Biochemist: The target is a phage tail protein from Pseudomonas: MSIFFAASTSGFYSEEIHGGAIPDDAVEITAEEHAALLSGQASGKLIARGADGRPALVDPLPPTDEEMAAVAKMKCDQLLSIATLRIAPLQDAIDLDEATATELASLKAWRQYRVAVNRVPEQQGYPGTIDWPRQPGDPQ

The starting nanobody, numbered sequentially along its chain, is: EVQLVESGGGVVQPGGSLRLSCVASRILIAALDMAWYRQTPGNQRDWLATISPFNRPKYADSVKGRFTVSRDNAKNTVYLQMNSLRPEDTALYYCRDEFFDYWGQGTLVTVSS

A model of the two together, with the target as the first chain:
Amino acid sequence: MSIFFAASTSGFYSEEIHGGAIPDDAVEITAEEHAALLSGQASGKLIARGADGRPALVDPLPPTDEEMAAVAKMKCDQLLSIATLRIAPLQDAIDLDEATATELASLKAWRQYRVAVNRVPEQQGYPGTIDWPRQPGDPQ
Amino acid sequence: EVQLVESGGGVVQPGGSLRLSCVASRILIAALDMAWYRQTPGNQRDWLATISPFNRPKYADSVKGRFTVSRDNAKNTVYLQMNSLRPEDTALYYCRDEFFDYWGQGTLVTVSS
Repeated sequence: MSIFFAASTSGFYSEEIHGGAIPDDAVEITAEEHAALLSGQASGKLIARGADGRPALVDPLPPTDEEMAAVAKMKCDQLLSIATLRIAPLQDAIDLDEATATELASLKAWRQYRVAVNRVPEQQGYPGTIDWPRQPGDPQ
Repeated sequence: EVQLVESGGGVVQPGGSLRLSCVASRILIAALDMAWYRQTPGNQRDWLATISPFNRPKYADSVKGRFTVSRDNAKNTVYLQMNSLRPEDTALYYCRDEFFDYWGQGTLVTVSS
């Protein structure tokens, strides 16, 4: 039975089960290699693409401060976009003198949230420890 | 609006394999912990696996050594490779974004002879 590993999906495939659905970058591995890779994953190792395109087990390393900051920045950018999308129609209602009391409270909450997200990089523990602001309306 | 769409479910015999996909839209999964859960009728959703933004997987004891979670950030997709499937793996399988708490609609896996 032929077993394949595809780095693009980090997945194992067999011709019997997957046939033509096996990714184009897949490489054939032995049953012994497959068992060793699965055993390594169960013990906490990662499967990485080796220099020859074959799978290899590697120990996980802690993320660097740079990697953590890059991930945090992407999260912040997404949160700012969400807040901006929520704020815009609330601001429109105010600008048209049509805002309800609920809309005014909501606008304040979303603006407070957006300010807090923008200040995440200023937190004492950044980027290793982040106290993420709670979105308005999120359950505790 | 954010969507997570699972696919790849189906009917398979015991001992077989399936690969599930979860494609995200309107969020970038590159910065997110992504997870797989499953649910049988009448029961709570059971956590199966999580993969961190740093490519660190974790697994529930019930699936260690049989299931592999992975991600392809370029396709904004997370995968669950399921091997050595058993009848008790029959369930509706969901992906979840652990930061914003969005859920997919699920894909059905049936393991039977």

Structural biologist: All structures and binding effects here are model predictions, so experiments might show something different.

Biochemist: What happens with Ala31Glu in the nanobody's CDR1 and Arg56Phe in CDR2?

Structural biologist: This mutant is expected to be a weaker binder than the starting design. Neither can be placed reliably on the target, so contacts cannot explain the difference.

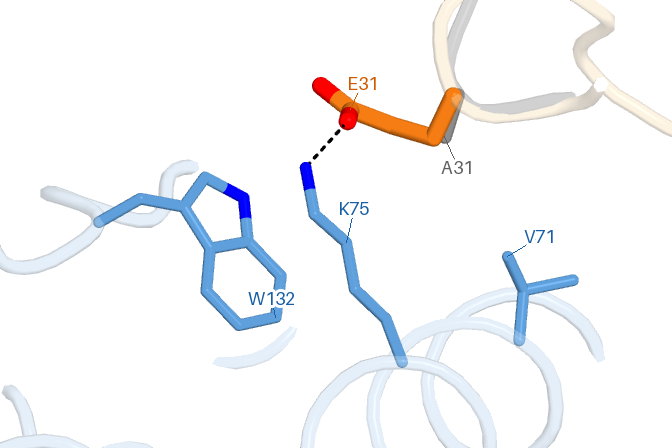
Ala31Glu near target Val71, Lys75 and Trp132, with the old binder laid onto the new pose; old side chains are gray, new ones orange and target residues blue. Only one of the repeated predictions is pictured each time, with dashes for its possible hydrogen bonds; only those that persist from model to model count as bonds in the text.

Biochemist: And Ala31Leu with Phe99Glu in CDR3?

Structural biologist: Predicted binding is reduced relative to the start. One site gains hydrophobic bulk and the other trades a ring for a charge, but the binding mode remains uncertain.

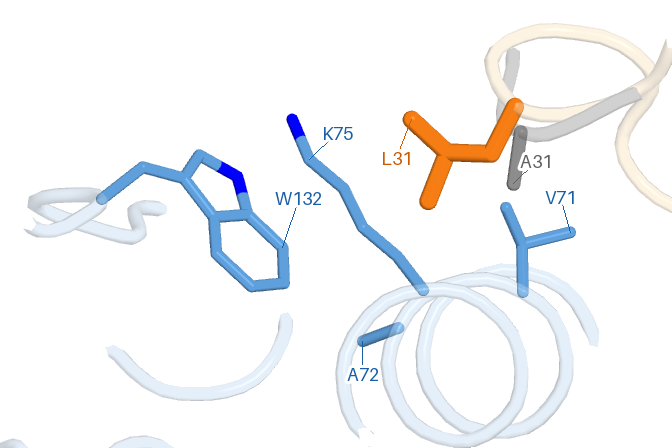
Ala31Leu with target Val71, Ala72, Lys75 and Trp132, the old binder laid onto the new pose.

Biochemist: How about Leu28Phe in CDR1 with Phe99Tyr?

Structural biologist: The calculation disfavors the pair. Both new side chains are aromatic, but there is no dependable complex in which to judge their fit.

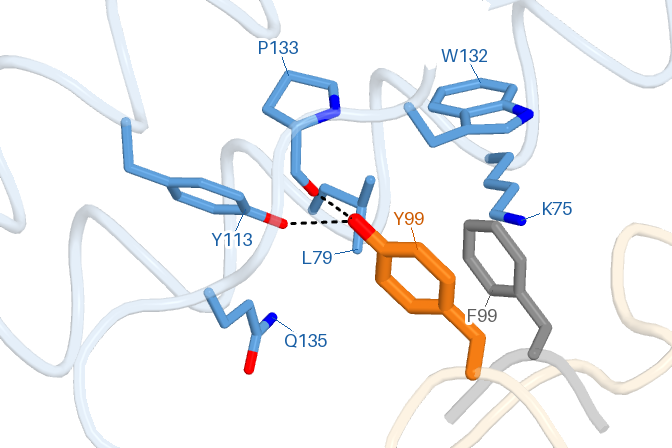
Phe99Tyr with target Lys75, Leu79, Trp132 and Pro133.

Biochemist: What about Ala30Leu in CDR1 and Tyr59His in CDR2?

Structural biologist: They are predicted to weaken binding, for reasons the unsettled structure cannot reveal. The starting sequence remains the best design so far.

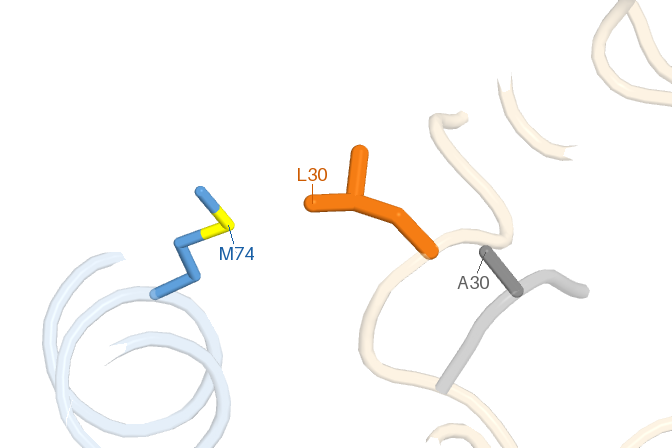
Ala30Leu beside target Met74.

Biochemist: What do Ala31Pro and Arg56Tyr do?

Structural biologist: Predicted binding is improved, and a credible complex emerges. Pro31 rests against the target's helical Val71, Met74 and Lys75. Tyr56 lies against target Leu46, Pro60, Leu61 and Pro63, and hydrogen-bonds to the Leu61 backbone. Proline may stiffen CDR1, while tyrosine offers a ring for the nonpolar surface and a hydroxyl for the backbone. Their effects cannot be separated, and both are carried forward.

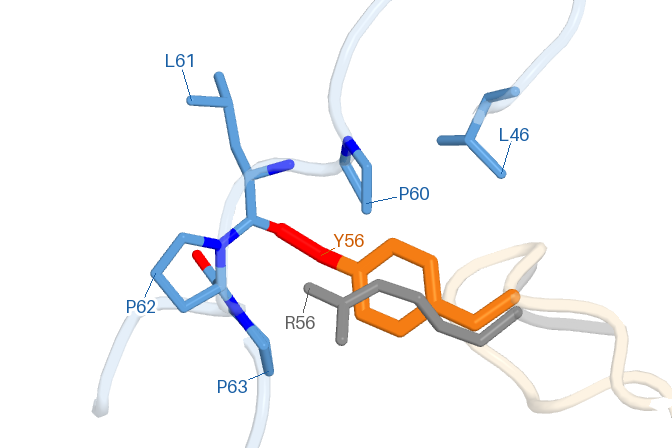
Arg56Tyr with target Leu46 and the Pro60 to Pro63 loop.

Biochemist: From there, what about Pro31Val and Tyr56Gly?

Structural biologist: This is expected to be a much weaker binder, and it no longer docks convincingly. Valine lacks proline's backbone constraint, and glycine has nothing to replace tyrosine's packing and hydrogen bond. Either loss could be responsible.

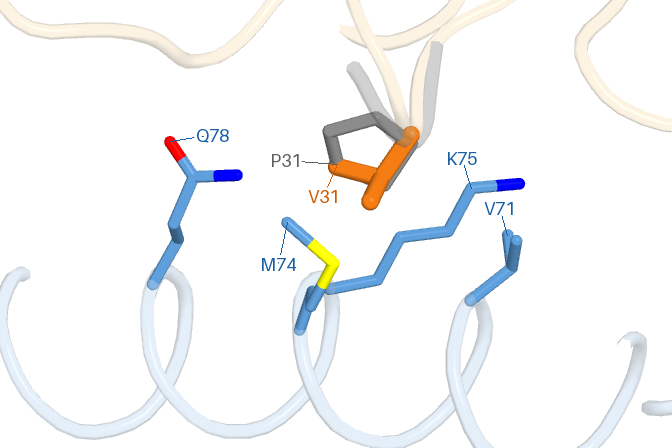
Pro31Val with target Val71, Met74, Lys75 and Gln78, the mutant laid onto the earlier pose.

Biochemist: And Ile27Leu with Leu28Lys, both in CDR1?

Structural biologist: Predicted binding is essentially unchanged. Either residue at 27 only grazes target Gln78. The backbone hydrogen bond from Leu28 to Gln78 fades to a slight contact with lysine, suggesting that bond is dispensable here. Neither substitution is kept.

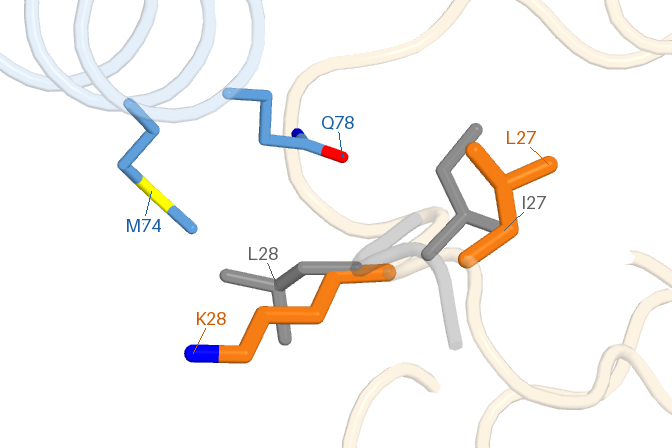
Ile27Leu and Leu28Lys with target Met74 and Gln78.

Biochemist: What comes of Phe100His and Asp101Gly in CDR3?

Structural biologist: They are predicted to strengthen binding greatly. Phe100 lies against the target's Gln78, Leu79 and Ile82, whereas His100 concentrates on Gln78, both packing and hydrogen-bonding there. The nanobody's Ile27 also settles against Gln78. A polar ring plausibly suits that amide better than a purely hydrophobic one. Position 101 makes no lasting contact either way, though glycine could help by removing charge or freeing the loop. With both included, this becomes the best design so far.

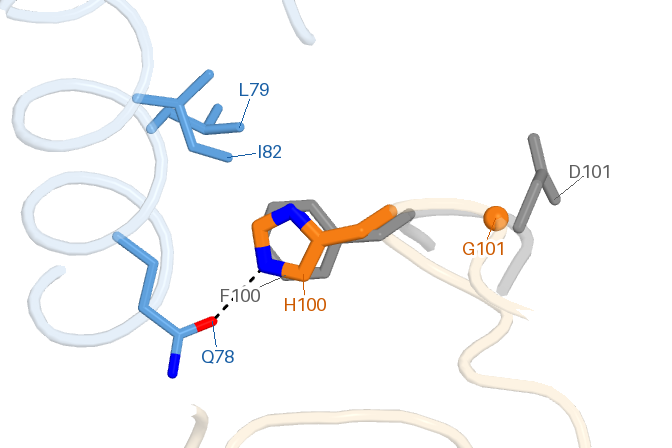
Phe100His and Asp101Gly with target Gln78, Leu79 and Ile82.

Biochemist: What if Pro57Ile in CDR2 accompanies His100Phe?

Structural biologist: Predicted binding is sharply reduced. Phe100 returns to target Gln78, Leu79 and Ile82 without the hydrogen bond, and the nanobody's Ile27 loses its packing on Gln78. Ile57, like proline, only brushes target Leu46, and framework Arg19 gains a hydrogen bond to the target's Thr9 backbone. Since Gly101 is still present, this hints that histidine matters, although losing Pro57 could also contribute.

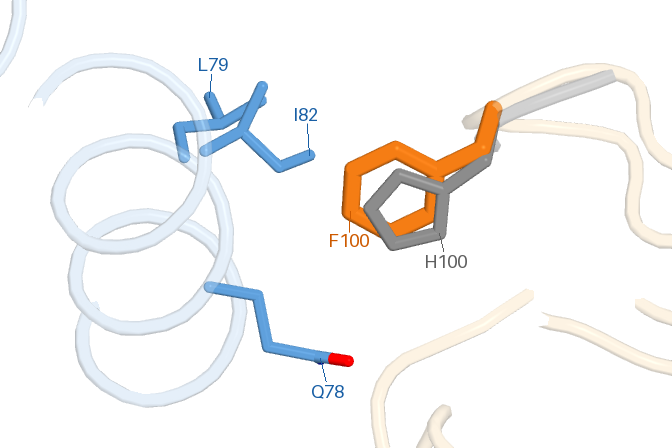
His100Phe with target Gln78, Leu79 and Ile82.

Biochemist: How do Leu28Asn and His100Leu fare?

Structural biologist: The pair is predicted to be damaging. Asn28 keeps the backbone hydrogen bond to target Gln78, but Leu100 cannot replace histidine's and merely skims target Leu79, Ile82 and Gln135. Elsewhere in the nanobody, Ile27 and Lys64 lose packing, Tyr56 trades target Pro63 for Leu61, and Gln81 gains a hydrogen bond to target His18. The looser hold on Gln78 is a plausible cause.

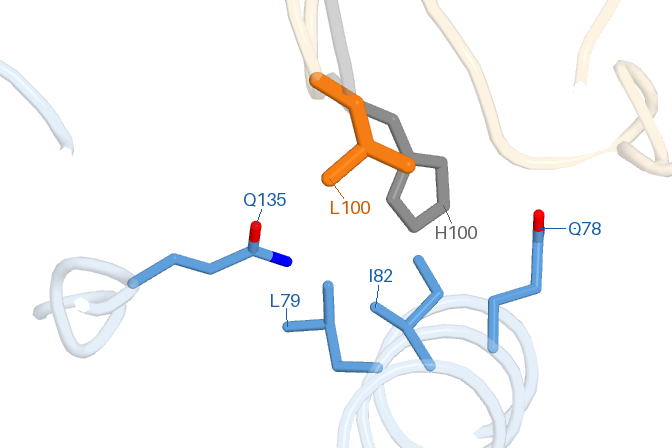
His100Leu with target Gln78, Leu79, Ile82 and Gln135.

Biochemist: And Ala30Tyr together with Phe99Tyr?

Structural biologist: The calculation strongly disfavors this mutant. Ala30 hardly reaches target Met74, while Tyr30 lies against both Val71 and Met74. Tyr99 keeps phenylalanine's contacts with target Lys75 and Leu79, but gives up Trp132 and hydrogen-bonds to the Pro133 backbone. The nanobody's Ser17, Pro57 and Gln81 gain contacts, yet Phe54 leaves target Glu67 and His100 loses its bond to Gln78. The added bulk may shift the nanobody away from more valuable interactions.

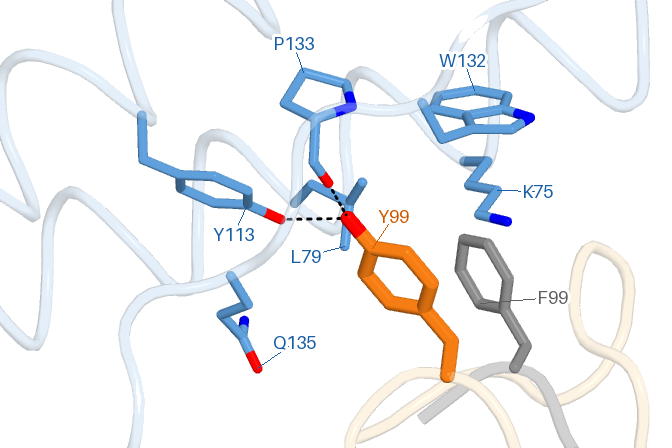
Phe99Tyr with target Lys75, Leu79, Trp132 and Pro133.

Biochemist: What about Pro57Met and Tyr59Phe?

Structural biologist: These are predicted to be tolerated, with no real change. Position 57 swaps a marginal contact with target Leu46 for one with Gln41. Tyr59 only grazes Gln41, whereas Phe59 packs against target Gln41 and Ala42. That extra contact brings no evident net benefit, and neither substitution is carried forward.

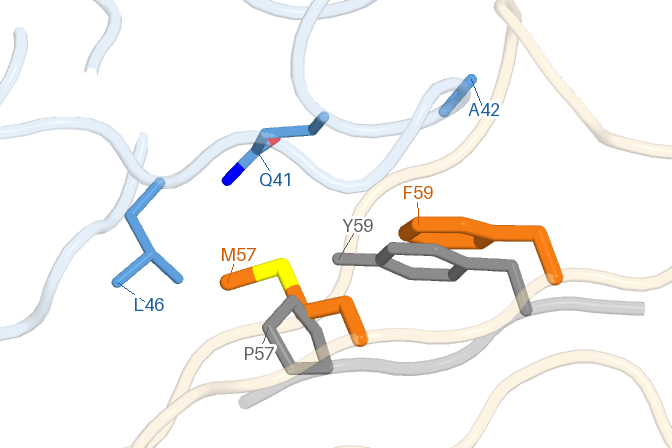
Pro57Met and Tyr59Phe with target Gln41, Ala42 and Leu46.

Biochemist: What is the effect of Leu32Pro in CDR1 with Tyr56Lys?

Structural biologist: They are predicted to weaken binding severely, and the placement becomes unreliable. Leu32 has only slight contact with target Lys75 and Gln78, but a second consecutive proline could distort CDR1. Flexible, charged lysine also seems a poor replacement for a ring lying against target Leu46, Pro60 and Pro63.

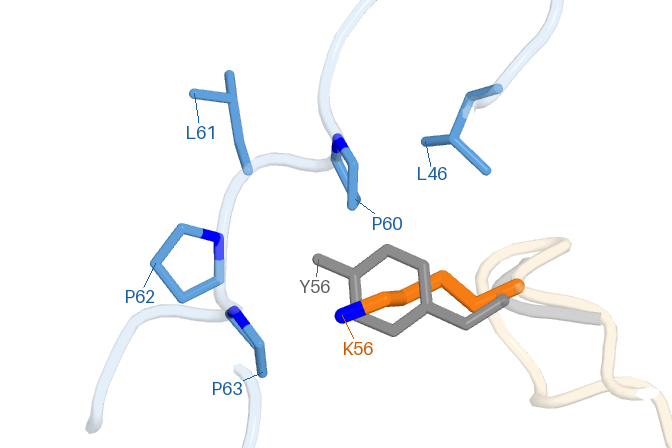
Tyr56Lys with target Leu46 and Pro60 to Pro63, the mutant laid onto the earlier pose.

Biochemist: And Phe54His in CDR2 with Phe99Trp?

Structural biologist: This mutant is expected to be a far weaker binder, with no trustworthy docking. In the best design so far, Phe54 nestles among target Pro63, Glu67, Met68 and Val71, and Phe99 meets Lys75, Leu79 and Trp132. Histidine may be too polar for the first patch, or tryptophan too large for the second.

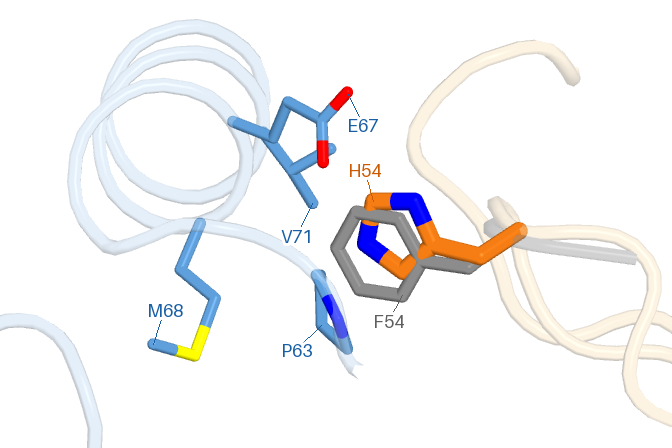
Phe54His with target Pro63, Glu67, Met68 and Val71, the mutant laid onto the earlier pose.

Biochemist: How does Ile27Leu do alongside Phe54Val?

Structural biologist: Predicted binding falls steeply, and again the complex is poorly defined. Valine is hydrophobic but probably too short to span the patch Phe54 covers. Ile27Leu appeared in a tolerated pair earlier, which points toward position 54, although Ile27 now packs against target Gln78 and may matter more.

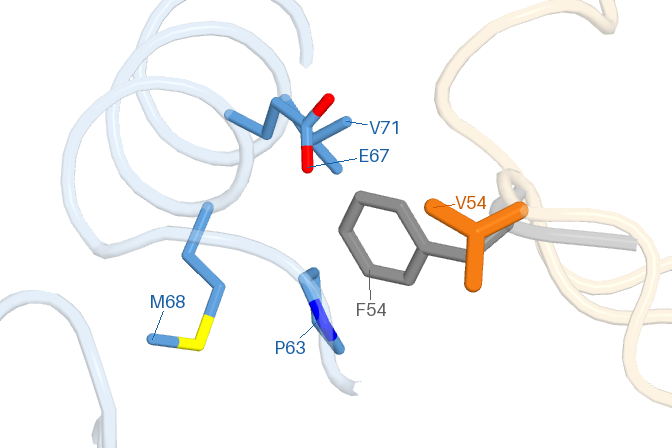
Phe54Val with target Pro63, Glu67, Met68 and Val71, the mutant laid onto the earlier pose.

Biochemist: What about Asn55Thr and Tyr56Ser in CDR2?

Structural biologist: The pair is predicted to be highly damaging, leaving the binding mode in doubt. Asn55 has only a glancing contact with target Leu46, though it might shape the loop. Serine retains a hydroxyl but lacks tyrosine's ring, and probably the reach to bond to the target's Leu61 backbone.

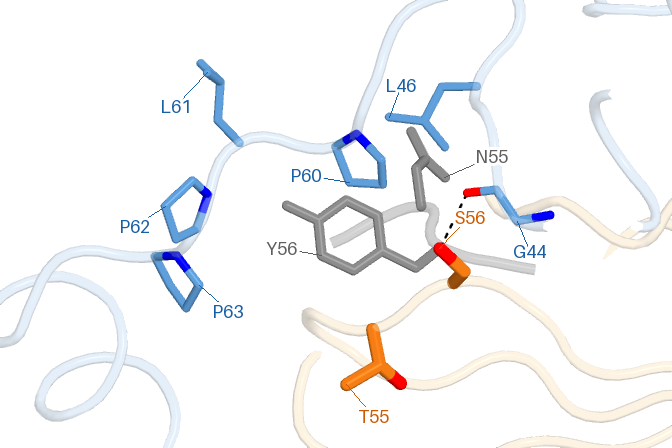
Asn55Thr and Tyr56Ser with target Gly44, Leu46 and Pro60 to Pro63.

Biochemist: And His100Met with Tyr102Gly in CDR3?

Structural biologist: Predicted binding is greatly reduced. Met100 lies against target Leu79 and Ile82, abandoning histidine's interactions with Gln78. Gly102 loses tyrosine's light touch on Ile82, and framework Lys64 comes away from target Ala42. Once more a hydrophobic residue at 100 accompanies a predicted loss, though a second glycine could also make CDR3 too flexible.

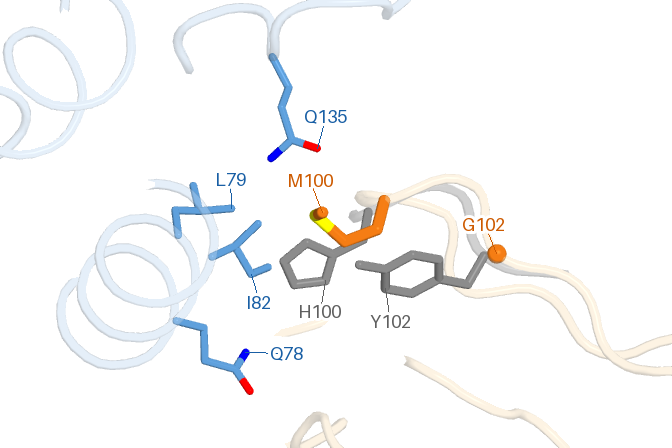
His100Met and Tyr102Gly with target Gln78, Leu79, Ile82 and Gln135.

Biochemist: Which design is best overall?

Structural biologist: The one carrying Ala31Pro, Arg56Tyr, Phe100His and Asp101Gly. It is expected to be a much stronger binder than the start, with moderate confidence in its interface. Its sequence is: EVQLVESGGGVVQPGGSLRLSCVASRILIAPLDMAWYRQTPGNQRDWLATISPFNYPKYADSVKGRFTVSRDNAKNTVYLQMNSLRPEDTALYYCRDEFHGYWGQGTLVTVSS

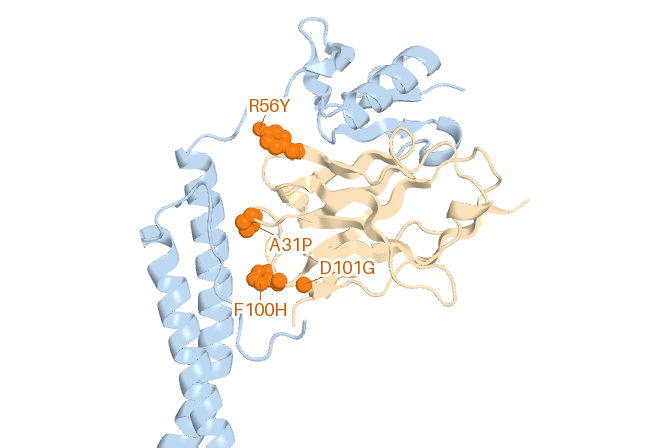
The final complex, with the target pale blue, the nanobody pale orange and side chains that differ from the start as orange spheres.

Biochemist: So what does this target want from a binder?

Structural biologist: The predictions favor rings against its largely nonpolar patches, with a few well-placed hydrogen bonds. In CDR2, that means Phe54 against target Pro63, Glu67, Met68 and Val71, and Tyr56 against Leu46, Pro60 and Pro63, bonding to the Leu61 backbone. The nanobody's compact Pro31 and Pro53 both meet target Val71, and Phe99 covers target Lys75, Leu79 and Trp132.

At target Gln78, they favor a polar partner, His100, with Gly101 beside it and support from the nanobody's Ile27 and the Leu28 backbone. The framework contributes too: Arg19, Thr68 and Asn83 hydrogen-bond to target Tyr13, Gln41 and His34, respectively, while Lys64 and Gln81 rest against target Ala42 and Phe12.

The calculations disfavor mutants with small or charged residues at 56, smaller or more polar ones at 54, extra bulk at 30, replacements for Phe99, or purely hydrophobic side chains at 100. Positions 28, 57 and 59 appear more forgiving. Because the substitutions all come in pairs, each of these preferences is an inference, and additional contacts alone do not ensure better predicted binding.